Scientist: The target is a NarL/FixJ family DNA-binding response regulator from Dokdonia, with REC and HTH domains.

Target sequence: MFTKIIIAEDHDTNHFGIEDALSTYNPIIEKVKYCDDALLKIRVSADNGHPYDLLITDLNFEEDHRQRTIVKGEGLILEARELLPNLKVIVYSVEKRIARIQKLYENYHIDAFVEKGRDASLHIRKAIETIIQGHSYCTPKTSQLLRSTDEINELEEKDILLLELLSRGVKQKYIAQQLNCSISSVEKQLNKLKVLFNASNPVHLISIAKDWGVI

Starting binder: GERRRVRRFFRTLFRRARRAFRRVARALLRDFSPEARRAARRELLDAIDRLIDAARRFFRTRADPRRYENGLRRVRRVLYSRADRFFEAFE

In silico complex, binder last:
């Protein structure tokens, strides 16, 4: 259960959904309007041994006339996690760009994304429950939309290089070395390419790619 | 050469397909009404059809068009299957 929560949100009206969701937990709640203020409080909490265990943050912040170095939630998340490696993060935002939301999970390892709106209190509660169980949370609608667009991949230069290496008989271990990634990443990339070209296996994928002149 | 031209064409094809899915997903985040879902399905399927038609036009003059037709038919099947799964989750 979360006991010390910091909320970074620059509009007071957006706090109602969050506070309603938290009303039954009775945590210590700190509210800040600016990323730099959030980071200062996080640093103090780390130094005094009473760290925050949850950050709830927006993605876009207005400039602070006093001092500012961070105006985006991604920057706050990165710096906060350096100070508190076990900090859980819920992004609470109006963001609609699928690519940005996807990167939050993949690159910034957020624990939940909750869209601002009428049902926010419900989804924040579900997010907290899911995170306490050790899992990340996304609403069913957003999860399906992210999953569906993630399954349609672009054909990138690295994909063509993978296909060329595979066609020469290079083993996946050495492909991973040449692409500067893990073997798991190569397997993931290969599976996505098999789906993209509707191939049954790697040999079939190579055959299709050669027939089309891609390699 | 021809290989580079083919590579560029397929990269563009798949990039446009992903953009069509992302555009529809973004629209549905803004408006999730039954009417919006029907319009999104129609828009996505039309975009897929246009992409396949463009691919056919690109490869019409190739010496062995049957290979490309089979490959394009497979891509078409995958894209339509994904579109169906995408909307099935909301029904």
């Amino acid at each position: 259960m979360f006991t010390k929560i910091i909320i970074a949100e620059d509009h007071d009206t957006n706090h109602f959904g969050i506070e309603d969701a938290l009303s039954t937990y009775n945590p210590i709640i700190e509210k800040v309007k600016y990323c730099d203020d959030a980071l200062l409080k996080i640093r103090v909490s780390a130094d005094n041994g009473h760290p925050y265990d949850l950050l709830i943050t927006d993605l876009n912040f207005e400039e602070d006339h006093r001092q500012r170095t961070i105006v985006k939630g991604e920057g706050l998340i990165l710096e906060a996690r350096e100070l508190l490696p076990n900090l859980k993060v819920i992004v609470y935002s109006v963001e609609k760009r699928i690519a940005r939301i996807q990167k939050l999970y993949e690159n910034y390892h957020i624990d939940a994304f909750v869209e601002k709106g009428r049902d926010a209190s419900l989804h924040i509660r579900k997010a907290i429950e899911t995170i306490i169980q050790g899992h990340s949370y996304c609403t069913p609608k957003t999860s399906q939309l992210l999953r569906s667009t993630d399954e349609i991949n672009e054909l990138e230069e690295k994909d063509i290089l993978l296909l060329e290496l595979l066609s020469r008989g290079v083993k996946q271990k050495y492909i991973a070395q040449q692409l500067n990634c893990s073997i798991s990443s190569v397997e993931k990339q290969l599976n996505k390419l098999k789906v993209l070209f509707n191939a049954s296996n790697p040999v079939h994928l190579i055959s299709i790619a050669k027939d089309w002149g891609v390699i | 050469g021809e290989r580079r031209r083919v590579r560029r064409f397929f990269r563009t094809l798949f990039r446009r397909a992903r953009r069509a899915f992302r555009r529809v997903a973004r629209a549905l985040l803004r408006d999730f009404s039954p009417e919006a879902r029907r319009a999104a399905r129609r828009e996505l399927l039309d975009a897929i059809d246009r992409l396949i038609d463009a691919a056919r036009r690109f490869f019409r003059t190739r010496a062995d068009p049957r290979r490309y037709e089979n490959g394009l038919r497979r891509v078409r099947r995958v894209l339509y299957s994904r579109a169906d799964r995408f909307f099935e989750a909301f029904e």

Colleague: Every structure and effect here comes from comparing computer predictions of the complex, and none is measured.

Scientist: The first mutant changes binder leucine 13 to methionine, arginine 74 to phenylalanine and arginine 82 to asparagine. What happens?

Colleague: Predicted affinity decreases, so the starting design remains the incumbent. Binder Arg74 lies against target Asn198, Arg82 hydrogen-bonds to the backbone of target Glu151, and Leu13 has no steady contact. The mutant cannot be placed reliably, so losing the arginine contacts is only a possible cause.

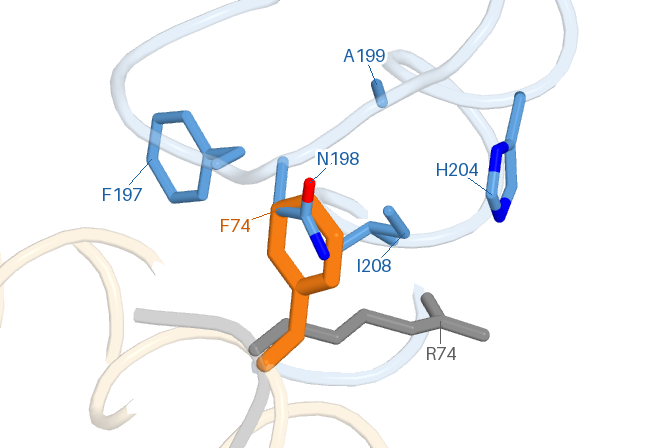
Arginine 74 to phenylalanine, overlaid on the earlier pose near target Asn198 and Ile208, with the old side chain gray, the new orange and target residues blue. These views use one predicted model apiece and draw its polar contacts as dashes; the discussion ignores those that don't recur across predictions.

Scientist: What about arginine 3 to lysine with phenylalanine 21 to glutamate?

Colleague: That is predicted to bind far worse, with no dependable placement. In the incumbent, Arg3 rests on target Ile215 and Phe21 on target Ile152. Putting a charge against that isoleucine seems the harsher change, though neither is tested alone.

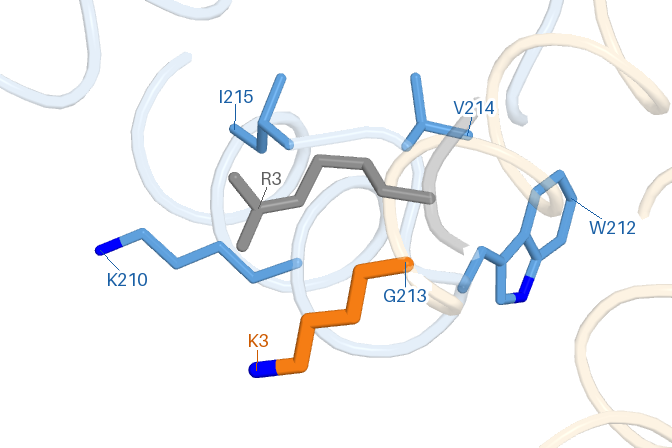
Arginine 3 to lysine, overlaid on the earlier pose near target Val214 and Ile215.

Scientist: And arginine 7 to glutamine with arginine 11 to lysine?

Colleague: Predicted affinity increases, and both changes carry forward. Gln7 trades a salt bridge with target Glu164 for a hydrogen bond, keeping the contacts with target Ile160 and Val214. Lys11 retains the salt bridge to target Glu157 and also reaches Ile160, while binder Arg4 gains its own bridge to Glu157. The smaller side chains may fit this patch more closely.

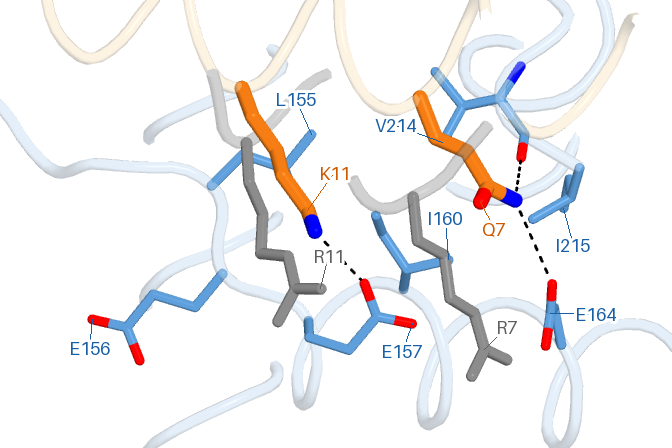
Arginine 7 to glutamine and arginine 11 to lysine, beside target Glu157, Ile160 and Glu164.

Scientist: On that incumbent, how do arginine 18 to leucine, tyrosine 68 to asparagine and arginine 74 to leucine fare?

Colleague: Predicted affinity is about the same, so the incumbent stays. Leu18 still covers target Ile152 and Glu154, and Asn68 gives up only glancing contacts. Leu74 keeps target Trp212 but loses a hydrogen bond to the target's Asn198 backbone. A new bond from binder Arg62 to the Trp212 backbone may compensate.

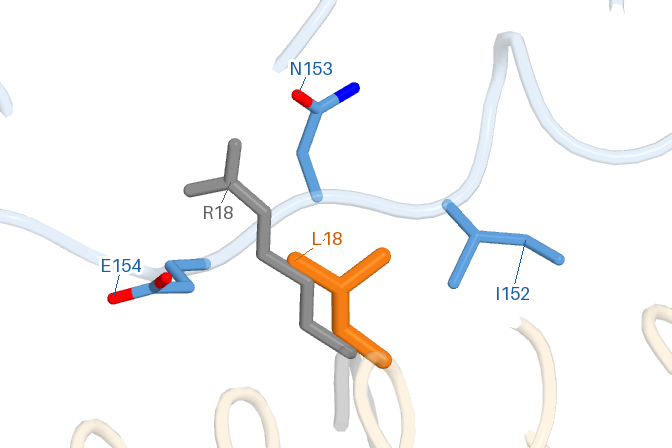
Arginine 18 to leucine, beside target Ile152, Asn153 and Glu154.

Scientist: Take arginine 3 to leucine, arginine 74 to histidine and arginine 82 to glutamine.

Colleague: By the model, this is about as likely to bind, and it is not kept. Leu3 still meets target Ile215, and His74 hydrogen-bonds to the backbone of target Phe197. Gln82 loses the salt bridge to target Glu151 but stays against Ile152. None of these three arginines appears indispensable.

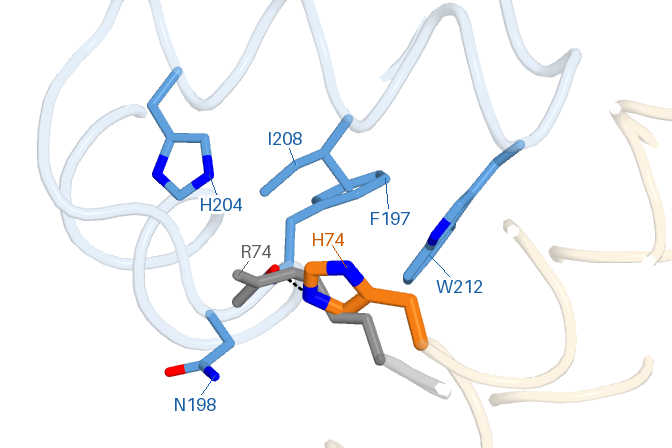
Arginine 74 to histidine, beside target Phe197, Asn198 and Ile208.

Scientist: What follows from arginine 18 to serine, aspartate 31 to tyrosine and arginine 77 to leucine?

Colleague: Predicted affinity decreases sharply, and the binder's position becomes uncertain. Of the three original residues, only Arg18 has substantial contacts, with target Ile152 and Glu154. Leucine preserves those, so serine may simply be too small, although the other changes could contribute.

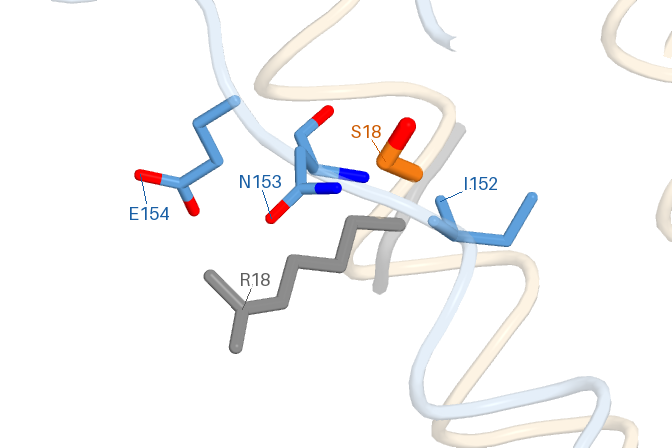
Arginine 18 to serine, overlaid on the earlier pose near target Ile152 and Glu154.

Scientist: How about aspartate 31 to lysine, arginine 74 to aspartate and glutamate 91 to tyrosine?

Colleague: The model finds binding much less likely and offers no reliable arrangement. Binder Asp31 and Glu91 have no steady partners, whereas Arg74 lies on target Ile208 and Trp212. A short, charged aspartate plausibly suits that nonpolar surface less than leucine or histidine does.

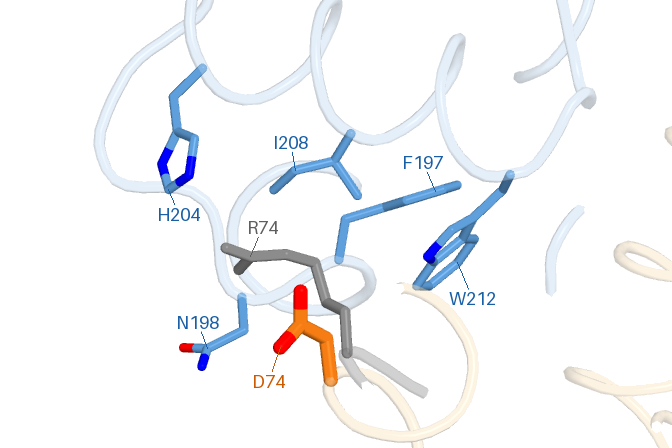
Arginine 74 to aspartate, overlaid on the earlier pose near target Ile208 and Trp212.

Scientist: And arginine 74 to alanine, arginine 82 to methionine and alanine 89 to glutamate?

Colleague: This mutant is predicted to bind far worse, and its contacts are unresolved. Ala74 probably cannot reach target Ile208 and Trp212, Met82 cannot form a salt bridge with target Glu151, and Glu89 adds bulk and charge where alanine meets target Gln144. Any of these could matter.

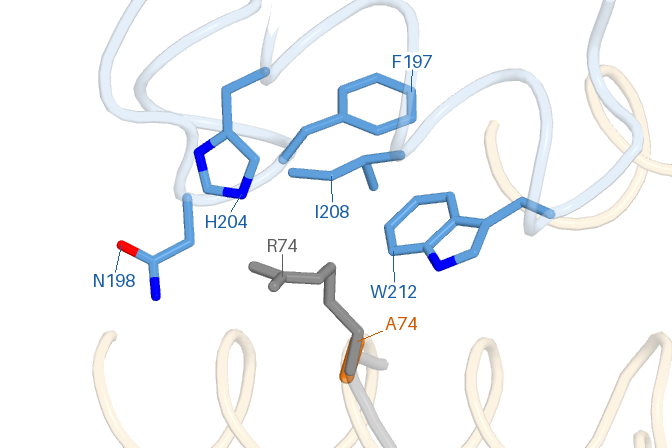
Arginine 74 to alanine, overlaid on the earlier pose near target Ile208 and Trp212.

Scientist: What of arginine 18 to lysine, valine 75 to alanine and arginine 82 to glutamine?

Colleague: There is a large decrease in predicted affinity, with no trustworthy pose. Gln82 is tolerated in an earlier mutant, which points toward the other changes. Trimming Val75 may leave a gap against target Trp212, but Lys18 cannot be cleared.

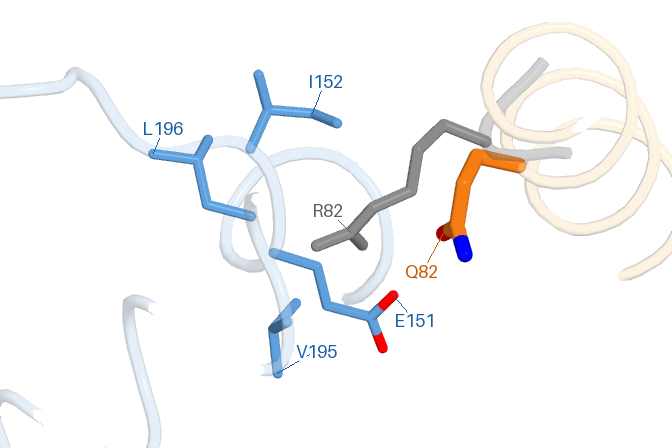
Arginine 82 to glutamine, overlaid on the earlier pose near target Glu151 and Ile152.

Scientist: Suppose the changes are arginine 4 to threonine and phenylalanine 90 to serine.

Colleague: Binding becomes far less likely, by the model, and the docking is uncertain. Threonine cannot replace the salt bridge from Arg4 to target Glu157. Phe90 only grazes target Lys141, though its ring might also support the binder's own fold.

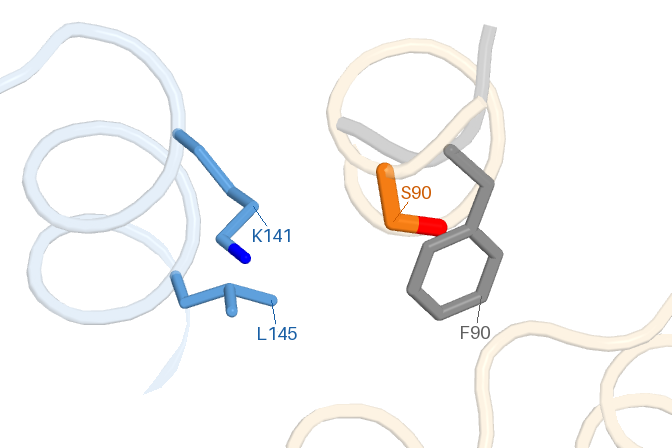
Phenylalanine 90 to serine, beside target Lys141 and Leu145.

Scientist: What does lysine 11 to valine do alongside arginine 82 to glutamine?

Colleague: It leaves predicted affinity essentially unchanged, and the incumbent stands. Both positions lose their salt bridges, to target Glu157 and Glu151 respectively. The binder shifts, with Val11 still on target Leu155 and binder Phe14 joining it there, so nonpolar packing may offset the losses.

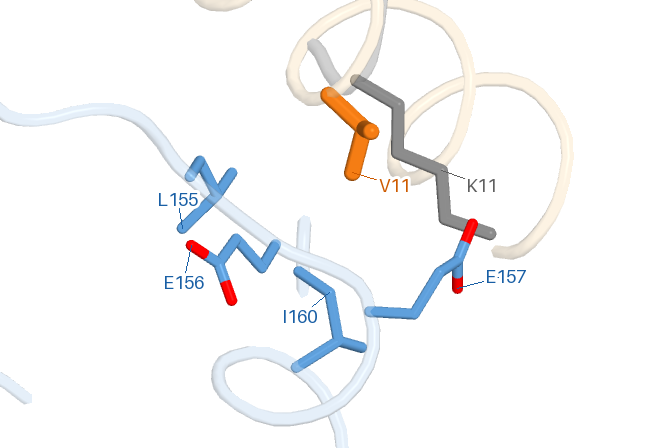
Lysine 11 to valine near target Leu155 and Glu157, with the old binder overlaid on the new pose.

Scientist: Now phenylalanine 14 to glutamine, alanine 25 to phenylalanine and glutamate 91 to arginine?

Colleague: Predicted affinity decreases steeply, and no convincing complex emerges. Phe14 sits against target Leu196 and Trp212, which a polar glutamine would probably cover poorly. A ring replacing Ala25 could also crowd target Leu145 and Thr149.

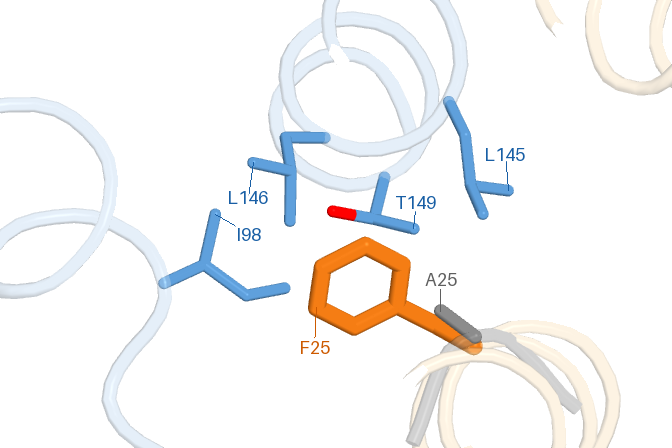
Alanine 25 to phenylalanine, overlaid on the earlier pose near target Leu145 and Thr149.

Scientist: And phenylalanine 14 to alanine, alanine 89 to threonine and phenylalanine 90 to glutamate?

Colleague: It too is predicted to bind much worse, without a settled pose. Both mutants lacking Phe14 fare badly, suggesting that its ring matters. This one also alters residues beside target Gln144 and Lys141, however, so the cause is not isolated.

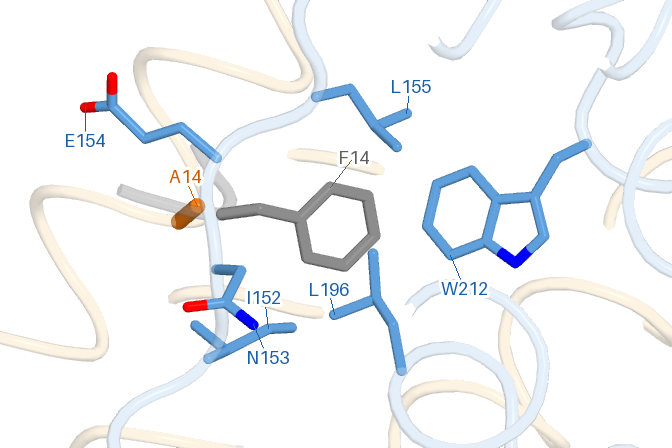
Phenylalanine 14 to alanine, beside target Leu155, Leu196 and Trp212.

Scientist: Consider arginine 15 to tyrosine, arginine 85 to tyrosine and phenylalanine 86 to tyrosine.

Colleague: The model rates that far less likely to bind and cannot position it with confidence. The changes remove positive charges beside target Glu154 and Glu151, including the salt bridge from Arg85, and add a hydroxyl near target Ser148. A poorer match to this acidic stretch is one plausible reading.

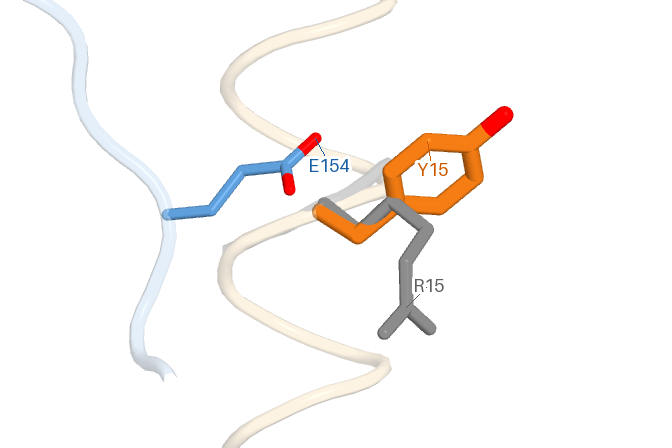
Arginine 15 to tyrosine, overlaid on the earlier pose near target Glu154.

Scientist: What happens with valine 6 to isoleucine, lysine 11 to valine and leucine 29 to glutamine?

Colleague: The mutant is predicted to bind better and becomes the incumbent. Ile6 stays on target Gly213 and Val214, Val11 keeps target Leu155 without the salt bridge, and Gln29 settles against target Thr142, whereas leucine makes only faint contacts elsewhere. The binder shifts, bringing its Asp31 to target His135 and its Phe32 to target Tyr105. That reseating may explain the gain, but no single change can claim it.

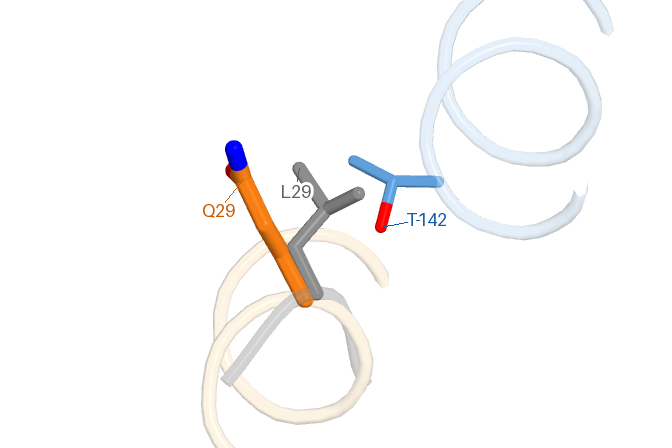
Leucine 29 to glutamine near target Thr142, with the old binder overlaid on the new pose.

Scientist: From there, what about arginine 4 to lysine and valine 78 to tyrosine?

Colleague: Predicted affinity decreases greatly, so neither is kept. Tyr78 gains contact with target Val195 and Leu196, but Lys4 loses the salt bridge to target Glu157 despite keeping its charge. Binder Tyr68 also leaves target Gly213, and Arg74 loses a bridge to target Asp211. Position 4 may need arginine's reach, or the bulky Tyr78 may displace its helix.

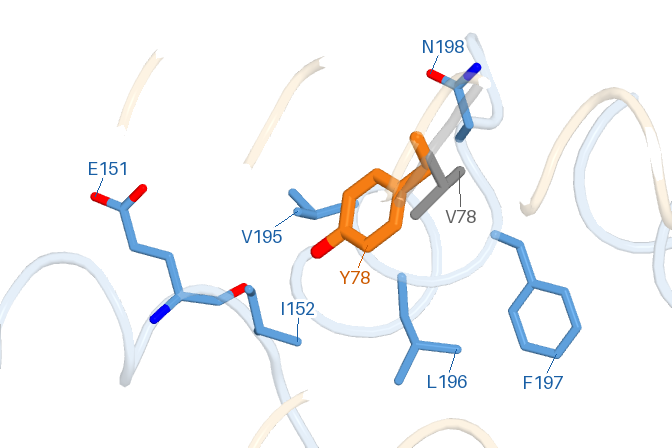
Valine 78 to tyrosine, beside target Val195, Leu196 and Phe197.

Scientist: And arginine 74 to histidine, valine 78 to isoleucine and phenylalanine 90 to leucine?

Colleague: Predicted affinity increases, and all three are kept. Where Val78 only brushes the target, Ile78 nestles against its Phe197, Asn198 and Trp212. Leu90 stays on target Leu145, and its backbone hydrogen bond moves from target Gln102 to Lys141. His74 loses the Asp211 bridge and makes little contact, while binder Arg67 gains a bond to the backbone of target Lys210. Fuller packing at 78 is a plausible contributor, though it is not tested alone.

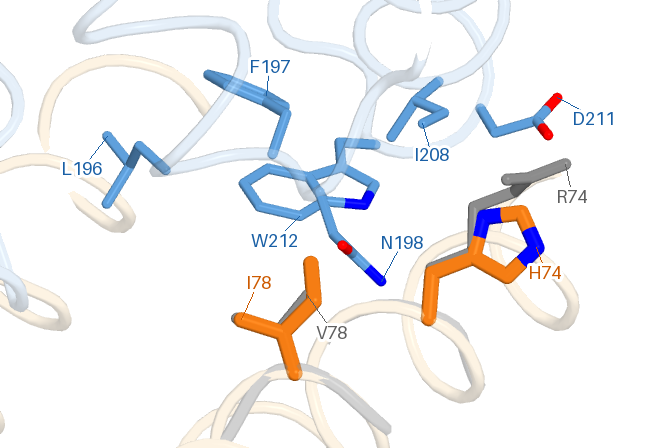
Arginine 74 to histidine and valine 78 to isoleucine near target Phe197, Asn198 and Trp212, with the old binder overlaid on the new pose.

Scientist: Which design is best overall?

Colleague: This incumbent, which is predicted to bind far better than the start. It carries Ile6, Gln7, Val11, Gln29, His74, Ile78 and Leu90.

Final binder: GERRRIQRFFVTLFRRARRAFRRVARALQRDFSPEARRAARRELLDAIDRLIDAARRFFRTRADPRRYENGLRHVRRILYSRADRFFEALE

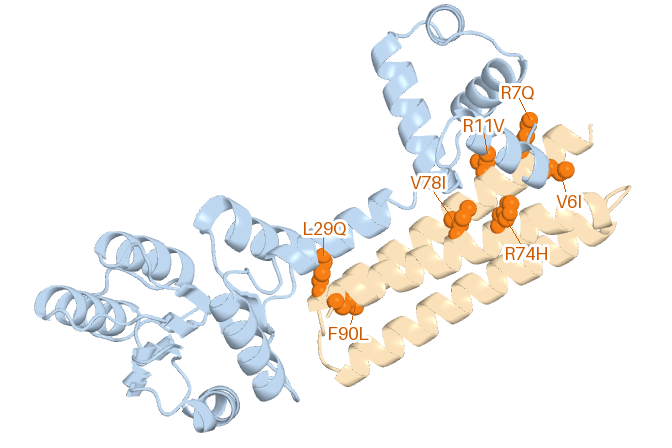
The final complex, with the target pale blue, the binder pale orange and side chains that differ from the start as orange spheres.

Scientist: So what does this target want from a binder?

Colleague: The predictions favor nonpolar coverage of target Trp212 and its surroundings, supplied by binder Phe10, Phe14, Tyr68, Val75 and Ile78. The packing extends through Ile6 on target Val214, Val11 on target Leu155, Phe21 on target Ile152, and Phe86 and Leu90 on target Leu145.

They also favor well-placed polar partners for the target's acidic residues: binder Arg4 for Glu157, Gln7 for Glu164, and Arg15 and Arg18 near Glu154 and Asp150. Positive charge appears optional at binder positions 3, 11, 74 and 82, and even at 18 if leucine preserves the packing.

Because the changes come in groups, the warnings are inferences. The predictions argue against shrinking Phe14 or Val75, making positions 14, 21 or 90 polar, replacing Arg4, or putting aspartate or alanine at 74. At 78, they favor the modest extra bulk of isoleucine over a tyrosine ring.